Editing a nanobody against an SCP2 domain-containing protein

The starting design is a 116-residue nanobody that rests all three of its binding loops on an SCP2 domain-containing protein from Actinomycetes. All structures and binding outcomes here are computed, and none is measured.

Target sequence: MSIEMPKVRYLSAEYLAELEKRGPRMPARPGLHVEIQYHIKDVPDGEDIKYYFRIHDGRLTEARLGTLEKSMCSLTMSYKNSVKVTTGELRPLVGLMTGRVRPSGDLARLRSMVPTLETEEFKALSSEVHDMTEY

Starting nanobody: QVQLVESGGGLVQPRGSLRLSCAASGFTSEIYMMSWYRQAPGKEREMVSTINLLLDITNYSDSVKGRFTISRDNAKNTVYLHMNSLKPEDTAVYYCNAMTADDNPWGQGTQVTVSS

The two are predicted to dock like this:
């Protein structure tokens, strides 16, 4: 195993910080405000992982471990499926269609984020974080 | 926990129509996908139609395309299966299935019989 620096552990505070740093580079979508609670289940050798995103005008402003006091919507998935989504093995829309990514809450709000996920800007940012992530 | 109650089954003549209903209650998480399945005597349960409420996508098995329509009443947590041009081969118990973040319950089923 060679050392490739810097690397962050998937779903660590450091991993989420790298996502948050890149939020200002996301495509602007004025008026689009979303708070999404993530719940990752079946974590190897560990408790479930909860983290959340706050999105303001279409851009990620917070990516933090923990639970929102009140979230608009949530996404639940297994650890294995979350890795597959992050690495590109499982497309997010396929995950939603097959029940491997399970939404709850304000479904219209979640759907409003789909156009951002398809942009080249977002894909580039996601690739940057993926390239520095140890799973 | 989501509970699903199907209704609207019955005896119908060939080329007739029926509307099945599936009413959802007791849920603690949003239902984002609902499906109809059917099972004829001696056969395995098969998918008939699915509506994904997050993605606004519907799907149909080849055997019912063009004859059946799935729809939802957003105000009532109820999904419908509109069945037209019914054939004896459509005779089965029809089951509703729902998917939420936490659960994937089934209804008890409603019998549809198309006379031969």
């Amino acid at each position: 195993m060679s050392i490739e620096m810097p690397k962050v552990r998937y779903l660590s505070a450091e991993y989420l910080a790298e996502l948050e740093k890149r939020g200002p580079r996301m495509p602007a979508r004025p008026g689009l405000h979303v708070e999404i609670q993530y719940h990752i289940k079946d974590v190897p050798d560990g408790e479930d992982i909860k983290y959340y995103f706050r999105i303001h005008d279409g851009r990620l402003t917070e990516a933090r471990l923990g639970t929102l006091e009140k979230s608009m919507c949530s996404l639940t998935m297994s650890y294995k499926n979350s890795v597959k989504v992050t690495t590109g093995e499982l497309r997010p829309l396929v995950g939603l269609m097959t029940g491997r990514v399970r939404p709850s809450g304000d479904l219209a709000r979640l759907r409003s984020m789909v156009p951002t996920l398809e942009t080249e800007e977002f894909k580039a940012l996601s690739s940057e974080v993926h390239d520095m992530t140890e799973y | 926990q989501v509970q699903l109650v199907e209704s609207g089954g019955g005896l119908v003549q060939p080329r007739g129509s029926l509307r099945l209903s599936c009413a959802a209650s007791g849920f603690t998480s949003e239902i984002y996908m609902m499906s109809w399945y059917r099972q004829a005597p001696g056969k395995e349960r098969e998918m008939v139609s699915t509506i994904n409420l997050l993605l606004d996508i519907t799907n149909y098995s080849d055997s019912v395309k063009g004859r059946f329509t799935i729809s939802r009443d957003n105000a009532k947590n109820t999904v419908y299966l509109h069945m037209n041009s019914l054939k004896p081969e459509d005779t089965a118990v029809y089951y509703c299935n729902a998917m939420t973040a936490d659960d994937n319950p089934w209804g008890q089923g409603t019998q549809v019989t198309v006379s031969s």

Numbering runs sequentially along each chain, without an antibody scheme. In CDR1, binder Y32 lies against target R102, P103 and L107. In CDR2, L54 nestles among target L96, P103, L107 and R111, with a backbone hydrogen bond to R111, while L55 covers the target's helical L93, L96 and M97. In CDR3, M99 meets target G99 and R102, and T100 makes a backbone hydrogen bond to R102. Each variant is compared with the parent sequence, the best design so far.

Does E to P at position 30 undermine what the parent sequence does well? Yes, predicted binding is weaker, and the edit is dropped. Binder E30 only brushes target P103, S104 and G105, yet the variant has no reliable placement. Proline restricts the backbone and may distort CDR1.

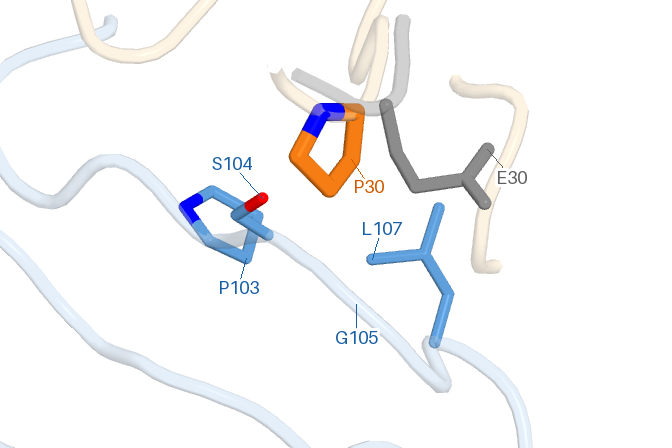
E to P at position 30, overlaid on the parent pose near target P103, S104 and G105, with the old side chain gray, the new one orange and target residues blue. In every panel, a dashed line is a polar contact in that particular model; a bond that most other predictions lack is treated as absent in the text.

Does the variant with Y to F at position 32 and L to A at position 54 bind less well? No, it is predicted to bind far better and becomes the parent sequence. Binder F32 keeps target R102 and P103 and trades L107 for G99. A54 gives up leucine's packing but retains the backbone bond to target R111, and binder D102 gains a salt bridge with target K41. Trimming both side chains may let the loops settle better, though this variant cannot divide the credit.

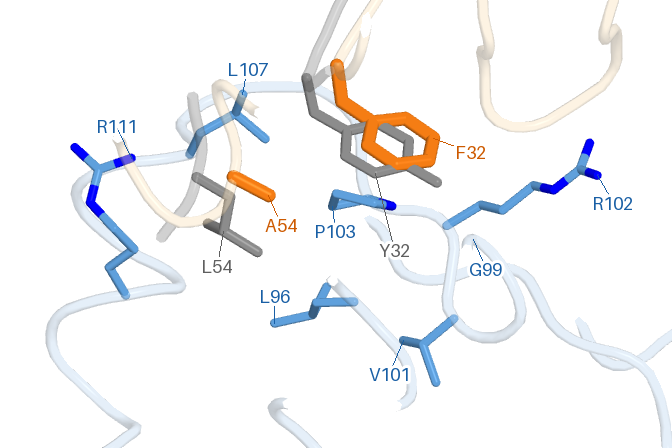
Y to F at position 32 and L to A at position 54, with target L96, R102, P103, L107 and R111.

Plainly, do T to N at position 100 and D to S at position 103 help or harm? Together they help predicted binding, and both are carried forward. In CDR3, N100 keeps the backbone bond to target R102, and S103 grazes that arginine as aspartate did. These unchanged contacts do not explain the gain.

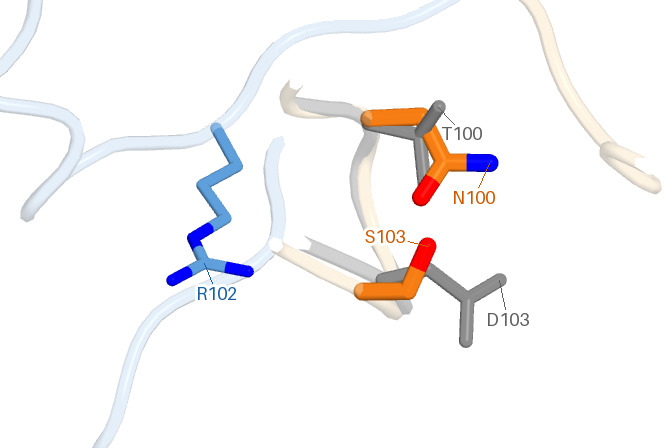
T to N at position 100 and D to S at position 103, beside target R102.

Is the effect of S to R at position 103 with N to G at position 104 positive, negative or null? Strongly negative for predicted affinity, so the parent sequence stays. Both CDR3 residues lightly touch target R102 in the parent, while the variant's placement is uncertain. The new arginine may repel R102, or glycine may loosen the loop.

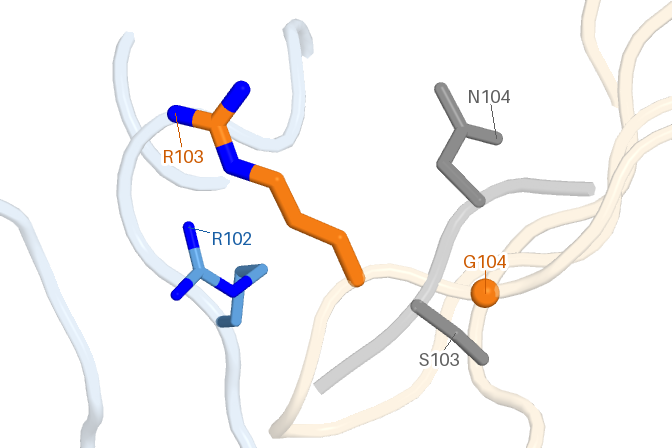
S to R at position 103 and N to G at position 104, beside target R102.

Does F to Y at position 32 strengthen binding? No, modelled binding weakens, and phenylalanine stays. Either ring rests on target R102 and P103, but with tyrosine, binder E30 loses a hydrogen bond to the backbone of target G105. The added hydroxyl may nudge CDR1 out of position.

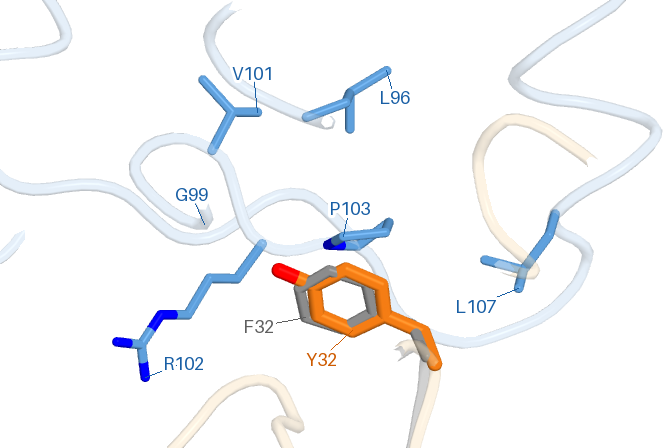
F to Y at position 32, with target R102, P103 and L107.

Where does L to D at position 53 belong: stronger binder, weaker binder or no change? Much weaker, by prediction, and it is discarded. Binder L53 makes a backbone hydrogen bond with target R111, whereas the aspartate variant has no dependable pose. Swapping a hydrophobic side chain for a charged one may unsettle the CDR2 shape supporting that bond.

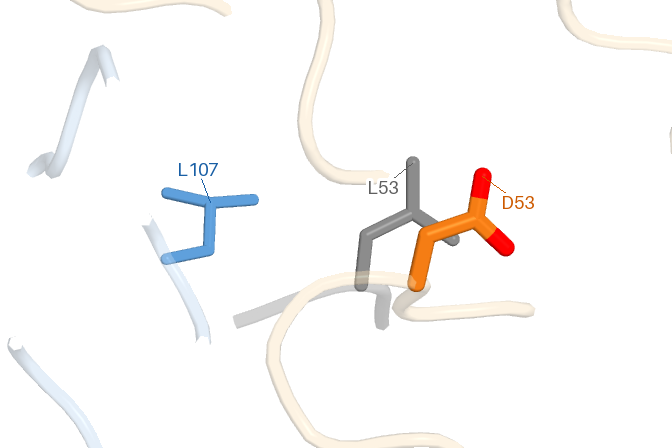
L to D at position 53, overlaid on the parent pose near target L107.

Do N to D at position 52 and D to S at position 102 undercut the parent sequence? Yes, expected binding falls sharply, and neither is kept. In the parent, binder N52 hydrogen bonds to the backbone of target L96, and binder D102 pairs with target K41. The variant cannot be placed reliably. Aspartate lacks asparagine's hydrogen-donating amide and serine cannot form a salt bridge, so either edit could be responsible.

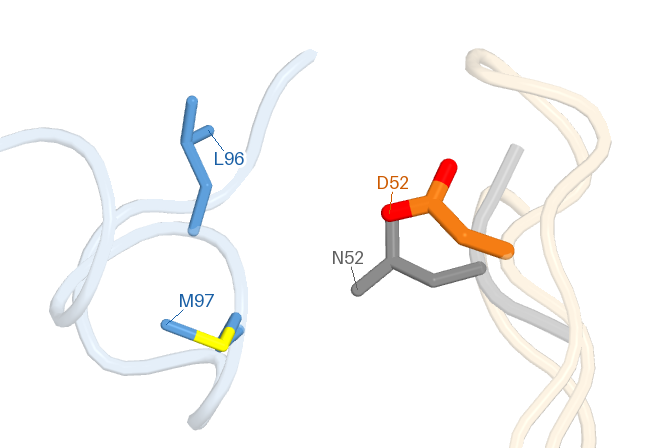
N to D at position 52, overlaid on the parent pose near target L96 and M97.

Does the variant with F to I at position 32 and A to G at position 101 bind less well? Yes, far less well in the prediction, so the parent sequence stands. Binder F32 lies on target R102 and P103, and A101 skims target T76 and R102, but the variant's pose is doubtful. Branched isoleucine may be a poor substitute for a flat ring, or glycine may leave CDR3 too flexible.

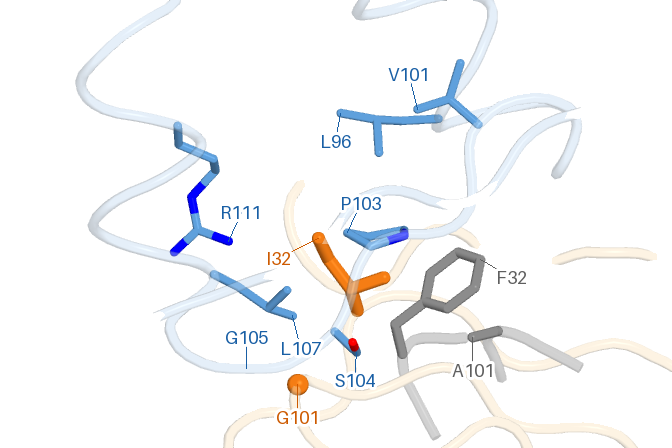
F to I at position 32 and A to G at position 101, with target L96, P103 and L107.

Do E to R at position 30 and D to S at position 102 help or harm? They greatly harm predicted binding and are set aside. In the parent, binder E30 hydrogen bonds to target S104 and the G105 backbone, and binder D102 pairs with target K41. No trustworthy pose emerges for the variant. Removing two acids and adding arginine may suit this lysine- and arginine-bearing surface poorly.

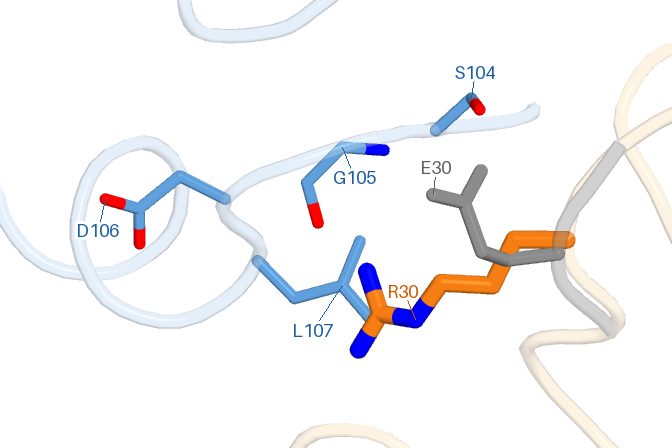
E to R at position 30, overlaid on the parent pose near target S104, G105 and D106.

What effect do F to Y at position 32 and D to L at position 56 have on affinity? A negative one, as computed, and both are dropped. In CDR2, L56 leans on target R111, which aspartate scarcely reaches. Binder Y32 keeps target R102 and P103, but binder E30 again loses its bond to target G105. Tyrosine alone also lowers predicted binding, so leucine's own effect is unclear.

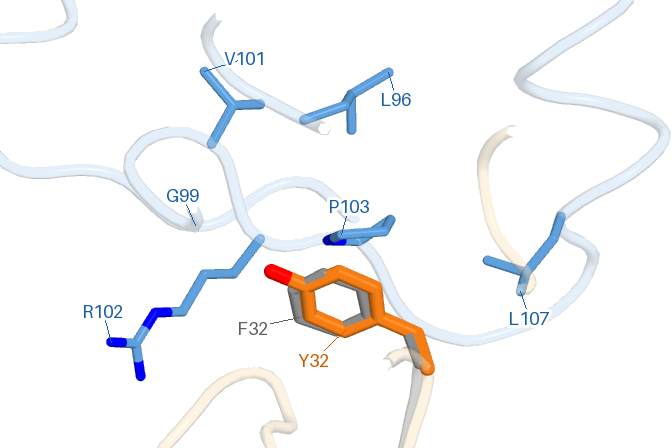
F to Y at position 32, with target G99, R102 and P103.

Does A to Q at position 54 strengthen binding? No, predicted binding is much weaker, and alanine remains. Binder A54 bonds to target R111 through the backbone, while the glutamine variant finds no convincing placement. Leucine fits here in the starting design, so size alone may not be the trouble: a long polar side chain probably sits badly among target L96, P103 and L107.

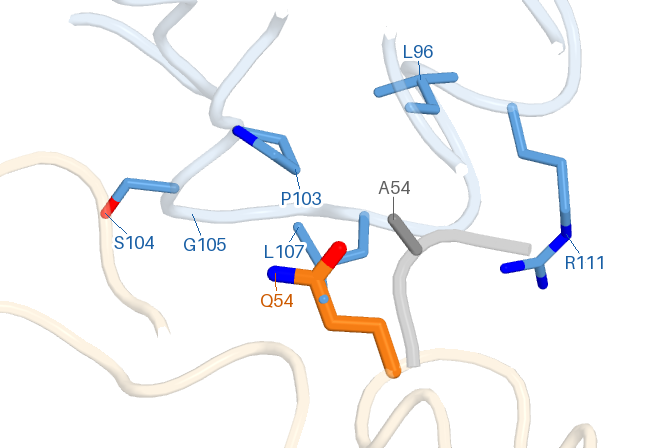
A to Q at position 54, overlaid on the parent pose near target L96, P103, L107 and R111.

Do E to N at position 30 and L to W at position 53 give a stronger binder, a weaker one or no change? A far weaker one is predicted, and the parent sequence stays. The pose shifts and neither new residue holds a consistent contact, so position 30 loses target S104 and G105, and position 53 loses target R111. Tryptophan's bulk may displace CDR2, though neither edit is tested alone.

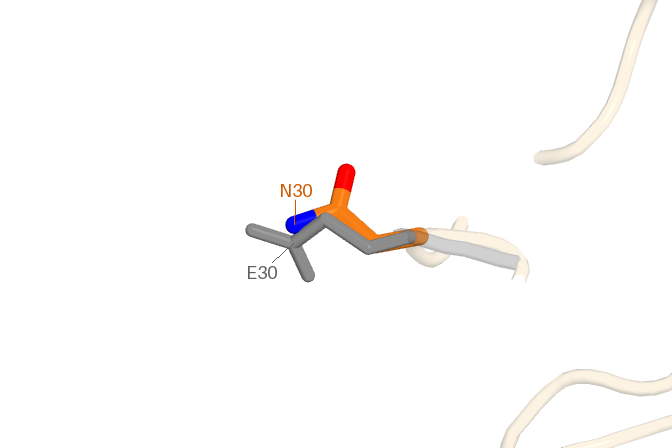
E to N at position 30, with the old binder overlaid on the new pose and no target residue near enough to draw.

Does M to N at position 33 undermine the parent sequence? Yes, severely in the model, and it is not kept. Binder M33 grazes target M97, T98 and G99, while asparagine makes no lasting contact. Binder M99 moves from target R102 to T98, binder I57 meets target M97, and binder S103 gains a backbone bond to R102. This rearrangement suggests that methionine helps hold the loops in position.

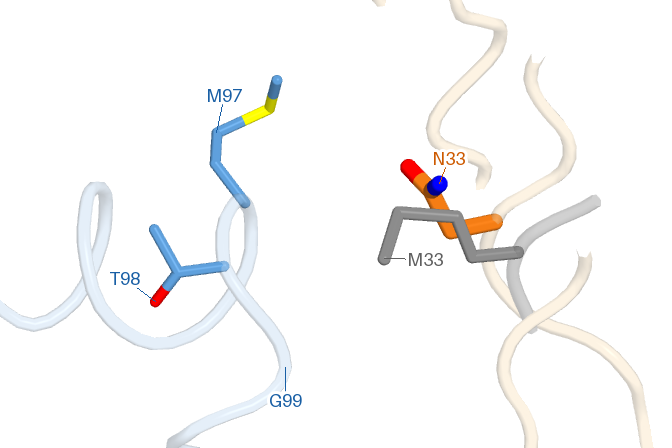
M to N at position 33, with target M97, T98 and G99.

Does the variant with F to W at position 32 and S to W at position 103 bind less well? Yes, it is expected to bind far worse, and both edits are discarded. In the parent, binder F32 covers target R102 and P103, and binder S103 just reaches R102. The variant's pose is unreliable, perhaps because one or both tryptophans crowd this strand.

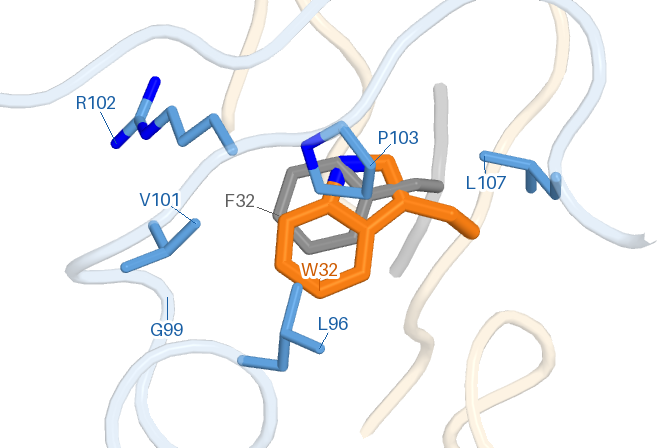
F to W at position 32, with target R102, P103 and L107.

Put plainly, does E to I at position 30 help or harm? It helps predicted binding, and this variant becomes the parent sequence. Binder I30 exchanges glutamate's hydrogen bonds to target S104 and G105 for packing against S104 and L107, and binder D56 now rests on target R111. A nonpolar side chain seems to suit L107, provided it avoids proline's backbone restriction.

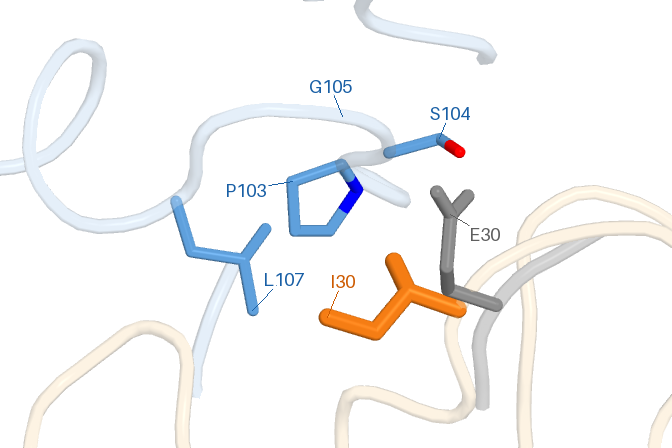
E to I at position 30, with target S104, G105 and L107.

That variant is the best overall, with a confidently modelled interface and far better predicted binding than the start. It carries the edits to I30, F32, A54, N100 and S103.

Final nanobody: QVQLVESGGGLVQPRGSLRLSCAASGFTSIIFMMSWYRQAPGKEREMVSTINLALDITNYSDSVKGRFTISRDNAKNTVYLHMNSLKPEDTAVYYCNAMNADSNPWGQGTQVTVSS

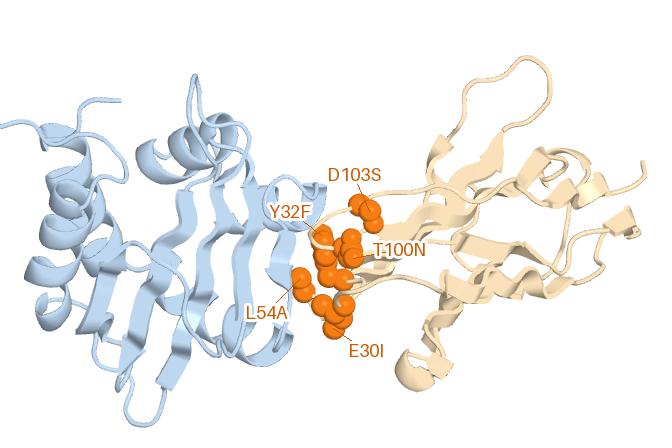
The final complex, with the target pale blue, the binder pale orange and side chains that differ from the start as orange spheres.

What does this target want from a binder? The predictions favor nonpolar cover: isoleucine at binder position 30 against target S104 and L107, phenylalanine at 32 on R102 and P103, leucine at 55 on L96 and M97, and methionine at 99 on G99 and R102. Hydrogen bonds complete the interface, from binder N52 to the target L96 backbone, and through the backbone from binder L53 and A54 to target R111 and from binder N100 to target R102. Binder D56 adds packing on R111.

The predictions also favor a small residue at binder position 54 and hydrophobic ones at 33 and 53. They disfavor proline at 30, tyrosine at 32, asparagine at 33, aspartate at 53 and glutamine at 54. Added tryptophan, arginine or glycine and the loss of binder D102 also fare badly, but only in paired edits, so those cautions are less certain.